Minibinder variants against ribosomal RNA small subunit methyltransferase D

A tyrosine on a strand, with hydrophobic neighbours and a glutamate close by, marked the binding site on ribosomal RNA small subunit methyltransferase D from Gammaproteobacteria. Nothing was measured in a lab: all structures and effects were computed.

Target sequence: MLDLFAGSGGLGFEAASRQAEHVTMIELNDKAYKQIVSNIALVKADNIKAHHGDALSFLSQAGQPQDLVFIDPPFRKGLLPDVIERLESNGWLADNALIYIETEKELQLDAIPEHWDLLKEKTAGQVSYRLFERESQ

Starting binder, 63 residues: NNKEEIIIRALRILLYSGANKEFLEKFLKNLKKVLDKEEYEEWKELFEKIYNKLKRIQERRKQ

Predicted structure:
Amino acid sequence: MLDLFAGSGGLGFEAASRQAEHVTMIELNDKAYKQIVSNIALVKADNIKAHHGDALSFLSQAGQPQDLVFIDPPFRKGLLPDVIERLESNGWLADNALIYIETEKELQLDAIPEHWDLLKEKTAGQVSYRLFERESQ
Amino acid sequence: NNKEEIIIRALRILLYSGANKEFLEKFLKNLKKVLDKEEYEEWKELFEKIYNKLKRIQERRKQ
């Protein structure tokens, strides 16, 4: 599974004792990245890999199909269309993958592929939460 | 809304942790106490669908 904007990785470490699958965490911020690396070592999480870098640059390489992708980008930076395009065009999504997306509530999501089926959409405060299932093409 | 934030956090934990039946059962039991029947059934249906899908993904990876 892939977490493209992991922050300090708090969710992944909170879930680690619950049989989290192999996770690649992408984080651009140096301090947050170092916190991920430190926590991996502290709890000996051999199922978590940390990548220090930009999510779009990471997605530009030839991908491995992922069954689950988390997308919680910095708000109001317009990153989603390019993230979605590279996920599809560079082979980062398995058939029937789950894609979880957080956005600012006012964002118009025009970039969603037709073969992504919306399972749930909720707005809480200033955040919209969406879960998609990618259908086979 | 505090209730919705709690539910969304649990959804994220389920997705991250994979097909964890104990977590799911415990969460749904607690959720039933705080939601009305219609709202509870909608979330229950979604969480069970996600759980079953995560379980199939885990099983395919063992091939």

That tyrosine, target Y100, lay against R12 and L15 of the binder's first helix. The binder's third helix ran past target L119, L131 and E133. Each variant was made from the best design so far, called the baseline, and compared with it.

With I8→R in the first helix, predicted affinity improved over the starting baseline. The isoleucine had rested against target Y129. Arginine kept that contact, reached target A124 and formed a salt bridge with target E102, while binder R12 gained one with target D72. A long, positive side chain probably suited this spot by covering the ring and reaching the acid beside it. The mutation was carried forward.

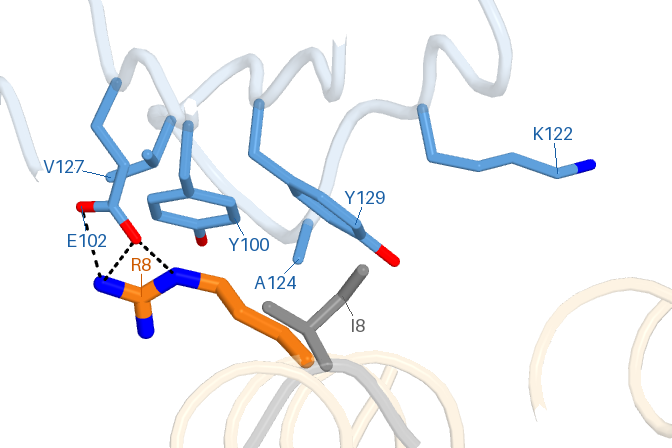
I8→R near target E102, A124 and Y129, with the old side chain gray, the new one orange and target residues blue. Each close-up shows one of several predicted models, with close polar atoms joined by dashes; only those that persist from model to model count as bonds in the text.

Upon R12→K, the complex was predicted to form about as readily. Lysine preserved the arginine's contacts with target L11, F70 and Y100 and its salt bridge to E102, but not the bridge to D72. That bridge seemed dispensable here. The baseline kept R12.

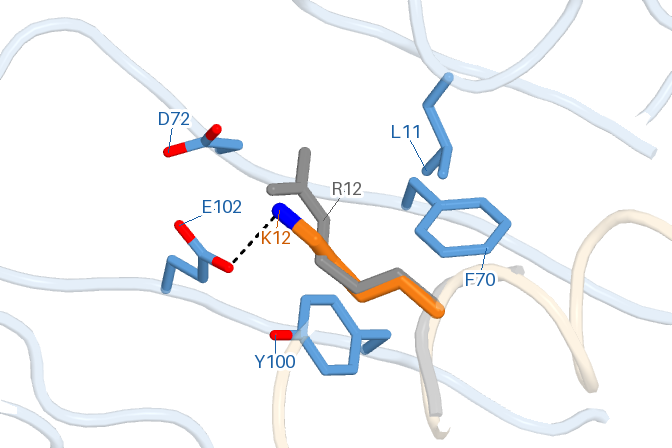
R12→K among target L11, F70, D72, Y100 and E102.

The L15→Y variant was expected to bind far less tightly than the baseline. The leucine had nestled among target L68, F70, Y100 and L131, and with tyrosine the binder could not be placed reliably. A larger ring with a polar tip probably fitted this hydrophobic patch poorly.

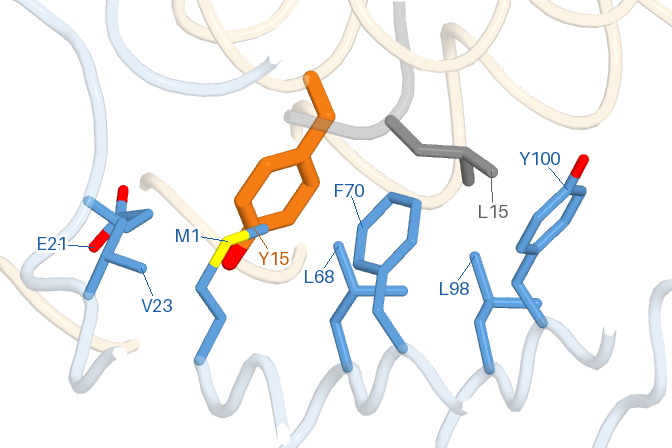
L15→Y overlaid on the baseline pose, near target L68, F70 and Y100.

Following E5→I, predicted binding was essentially unaltered. The glutamate had only grazed target A124 and G125, and isoleucine merely brushed A124. So peripheral a position apparently had little to gain from a hydrophobic side chain, and E5 stayed.

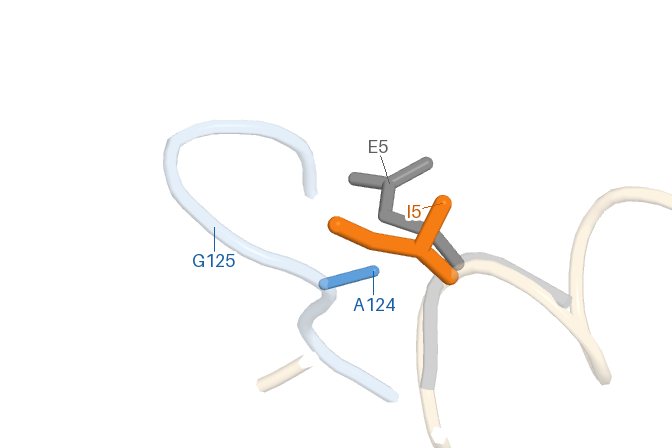
E5→I beside target A124 and G125.

Carrying I50→F in the third helix, the design was predicted to be a much weaker binder. Phenylalanine added target L119 to the isoleucine's contact with L131. Elsewhere, however, binder L11 left target Y100 and binder L15 left target L68. The ring may have shifted the first helix's seating, at a cost that new contacts did not repay.

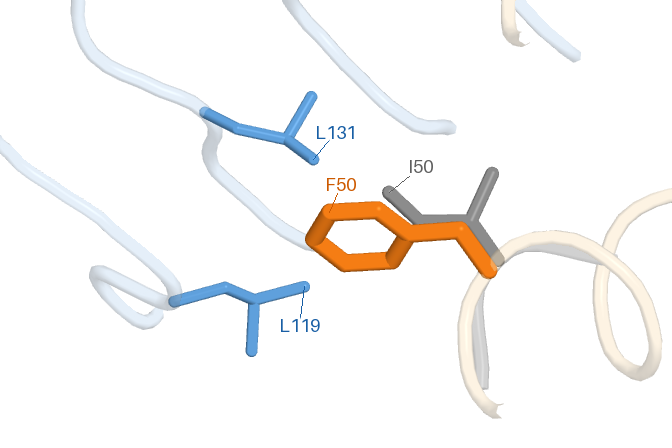
I50→F beside target L119 and L131.

With L11→A and K53→R together, predicted affinity fell far below the baseline, and no dependable pose emerged. Binder L11 had covered target Y100 and Y129, while binder K53 had hydrogen-bonded to the target's N96 backbone and paired with E133. Alanine would cover less of the rings, and arginine might not match lysine's geometry, but the effects could not be separated.

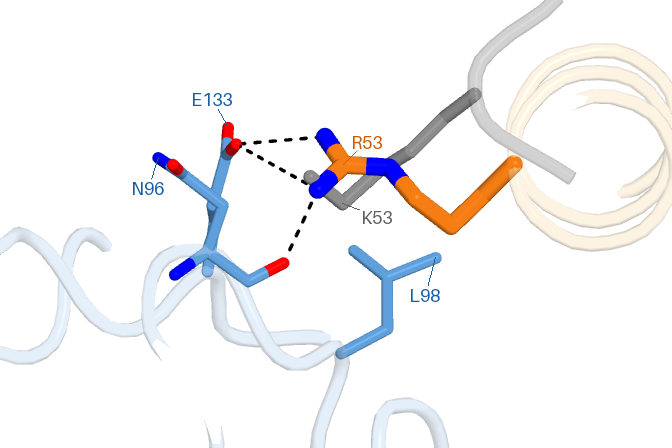
K53→R near target N96, L98 and E133.

Upon R12→H and K49→P, the modelled complex formed much less readily, and its arrangement was uncertain. Binder R12 had bridged to target D72 and E102, and binder K49 to target E133. Histidine is shorter and mostly neutral, and proline removes the charge and tends to disrupt helices, so either could have been responsible.

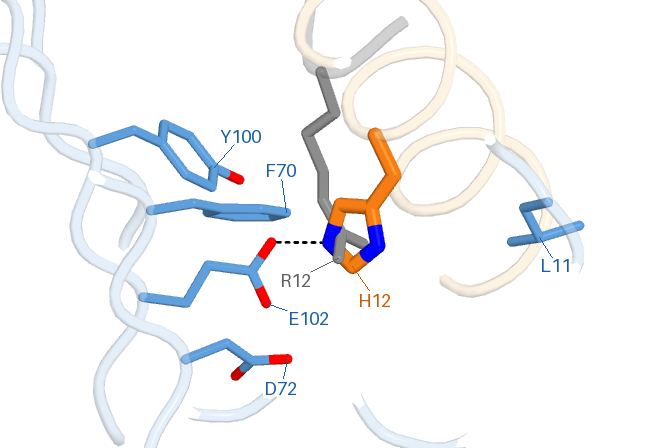
R12→H near target F70, D72, Y100 and E102.

The variant with Y16→K and K49→R was predicted to bind more tightly than the baseline. Binder Y16 had lain among target M1, G12, F70 and their neighbours, hydrogen-bonding to D3. Lysine kept those three within reach, formed a salt bridge with D3 and hydrogen-bonded to the target's L11 backbone, while its own backbone bonded to target Q19. Binder R49 touched target L119 and paired with E133, as K49 had. The new polar contacts made position 16 the likelier source of the gain, though neither mutation was tried alone. Both entered the baseline.

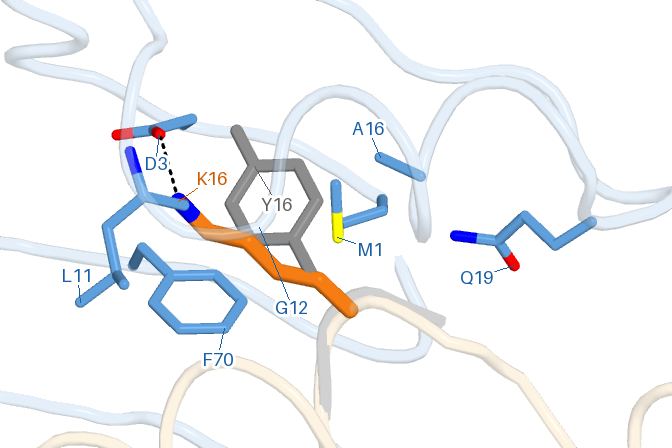
Y16→K among target M1, D3, L11, G12, Q19 and F70.

Following S17→A, computed binding was sharply reduced, leaving no trustworthy pose. The serine, at the end of the first helix, had only skimmed target A15 and Q19, so its contacts did not explain the loss.

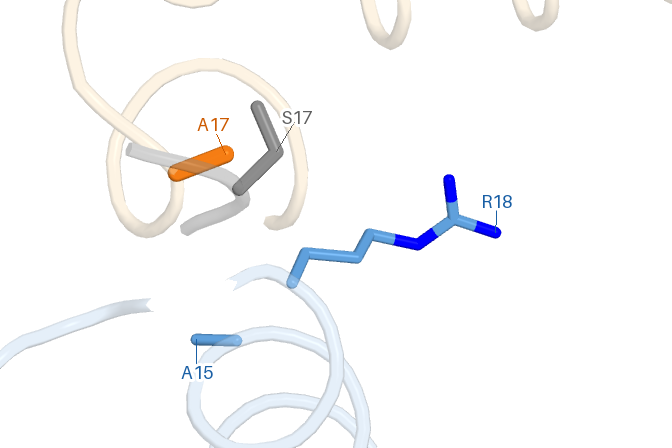
S17→A near target A15 and R18.

Carrying S17→A and G18→Q, the design was predicted to be a weaker binder than the baseline. Alanine skimmed the same target residues as serine. Glutamine, in the following loop, made fuller contact with target Q19 than glycine had, but binder R12 lost touch with target L11. Why the pair fared less badly than S17→A alone was unclear.

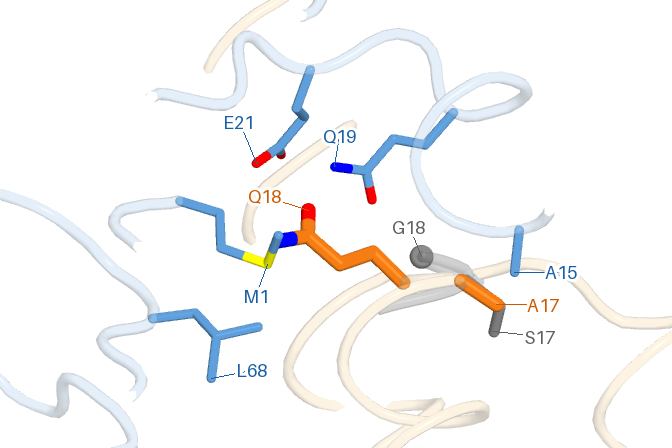
S17→A and G18→Q near target A15, Q19 and E21.

With R12→M and S17→M, predicted affinity diminished. Binder M12 lay against target F70 and Y100 but could not replace the arginine's salt bridges to D72 and E102. Binder M17 settled on target A15, which binder F23 no longer touched. Lost charge pairing was a plausible cause, although position 17 may also have contributed.

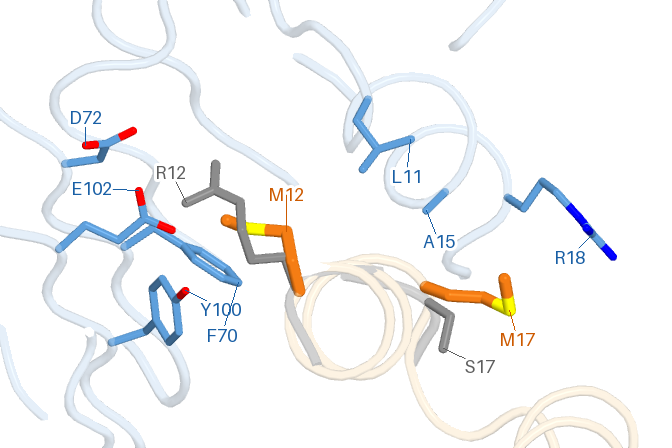
R12→M and S17→M near target A15, F70, D72, Y100 and E102.

Upon G18→Q and K33→G, the complex was predicted to form less readily. Glutamine reached target Q19 and E21, yet binder R60 lost its salt bridge to target D67. Position 33 had no lasting target contact with either residue. Adding a glycine to the second helix, or removing one from the loop, could have unsettled the binder's own fold.

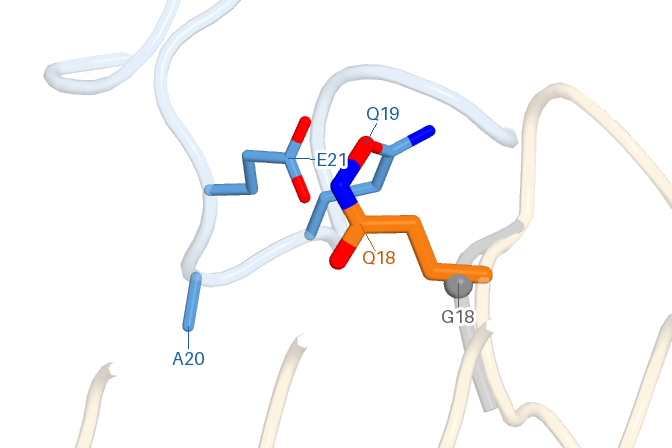
G18→Q beside target Q19, A20 and E21.

The variant with L11→Y and L15→N was expected to bind far less tightly, and its position on the target was unresolved. Between them, these binder leucines had covered target L68, F70, Y100, Y129 and L131. Extra bulk at 11 and a small polar amide at 15 probably matched that surface badly, in unknown proportions.

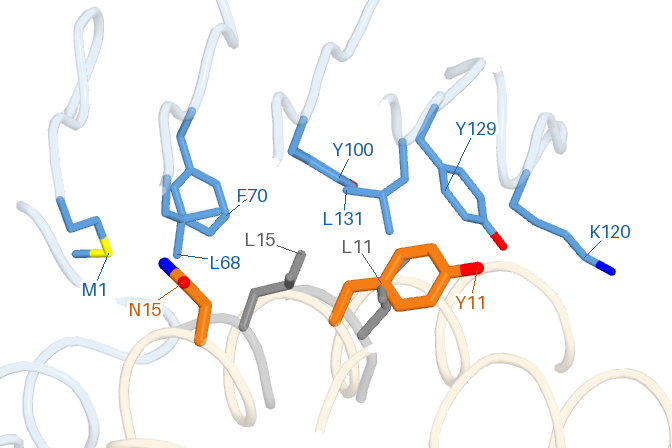
L11→Y and L15→N overlaid on the baseline pose, near target L68, F70, Y100, Y129 and L131.

Following L11→F alone, predicted binding was reduced. Phenylalanine retained target Y100 and Y129 and added L131, but binder L15 came away from target L68 and binder R60 from target D67. As at position 50, a larger ring seemed to win local contact while disturbing the fit elsewhere.

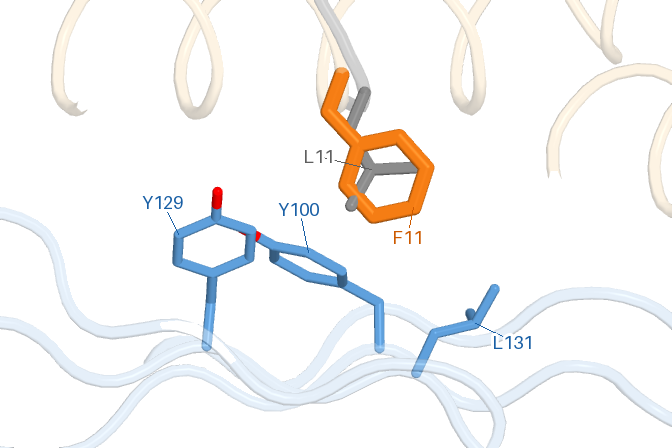
L11→F among target Y100, Y129 and L131.

Carrying R49→Y and I50→F, the design was modelled as a weaker binder. Tyrosine exchanged the salt bridge to target E133 for a hydrogen bond, and phenylalanine spread beyond target L131 onto L98 and L119. Binder L15 again lost target L68, consistent with crowding at position 50. The drop was milder than for I50→F alone, but the baseline had changed in between.

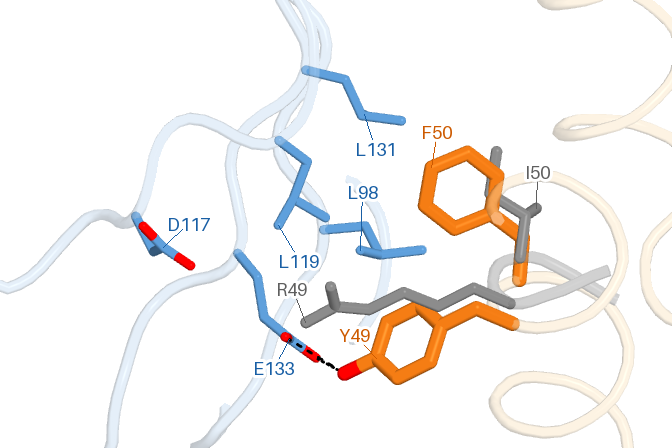
R49→Y and I50→F near target L98, L119, L131 and E133.

With E4→K and R60→E, predicted affinity dropped steeply, and no convincing complex was obtained. Binder E4 had touched target A124, and binder R60 had paired with target D67. A glutamate facing that aspartate would be repelled, a possible cause that could not be separated from the charge reversal at position 4.

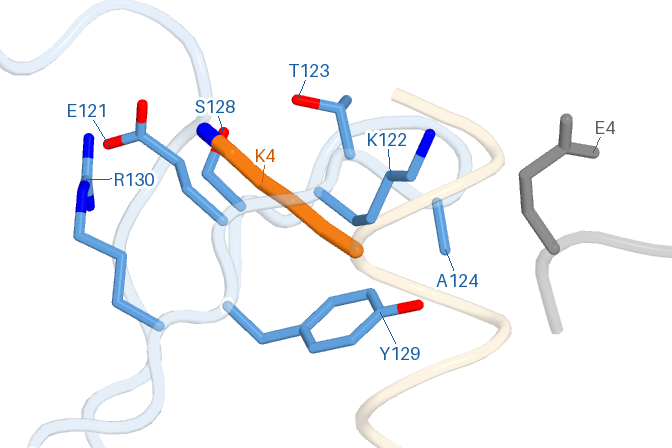
E4→K overlaid on the baseline pose, near target K122, T123 and A124.

Upon A10→T and R12→K, the complex was predicted to form far less readily. Lysine again kept the bridge to target E102 without D72, and binder K16 lost its bond to the target's L11 backbone. Neither residue at position 10 made sustained target contact. Since R12→K had been neutral earlier, the branched threonine may have strained the first helix, though the lysine might also have suited this baseline less well.

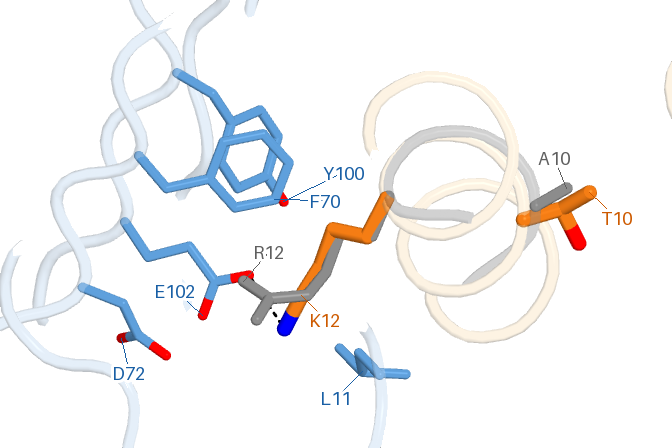
A10→T and R12→K, with target L11, F70, D72, Y100 and E102.

The variant with R8→M and R49→E was expected to bind less tightly. Methionine touched target K122 and Y129 but gave up the salt bridge to E102, and glutamate gave up the one to target E133. Binder L11 also slipped off target Y100 and Y129. The result fitted a preference for positive charge near these acids, without showing which position mattered more.

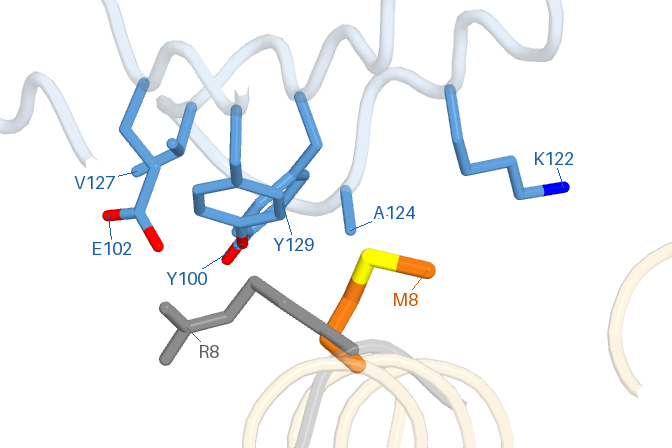
R8→M near target E102, K122 and Y129.

Following I7→A and L46→I, computed binding was greatly reduced. Position 7 only grazed target Y129 before and after, whereas isoleucine at 46 loosened the leucine's contact with target L119 and K120. Binder K16 also lost its hydrogen bonds to target L11 and Q19. Altered packing between the binder's helices might account for that distant effect.

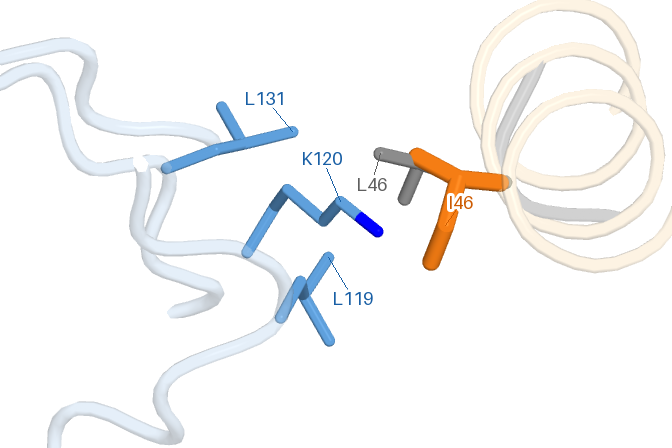
L46→I near target L119, K120 and L131.

The best design overall carried I8→R, Y16→K and K49→R. It was predicted to bind far better than the starting binder, with a confidently modelled interface.

Final binder: NNKEEIIRRALRILLKSGANKEFLEKFLKNLKKVLDKEEYEEWKELFERIYNKLKRIQERRKQ

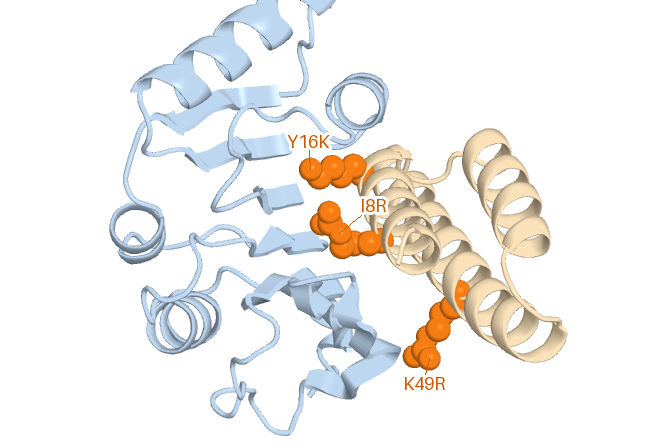
The final complex, with the target pale blue, the binder pale orange and the side chains that differ from the start as orange spheres.

The predictions favored a close hydrophobic fit bordered by positive charge. Binder L11 and L15 covered the target patch around F70, Y100 and Y129, while binder W43, L46 and I50 lay along target L119, K120, K122 and L131. Larger aromatic rings at binder positions 11, 15 and 50 were disfavored, even where they added contacts.

Around that core, the preferred design placed long, basic side chains opposite the target's acids: binder R8 and R12 at E102, K16 at D3, R49 and K53 at E133, and R60 at D67. The evidence was clearest for R8, as the others were changed mostly in pairs. The predictions also favored keeping binder S17 and G18, and avoiding acids opposite target acids or helix-unfriendly residues within the binder's helices, even at positions away from the target.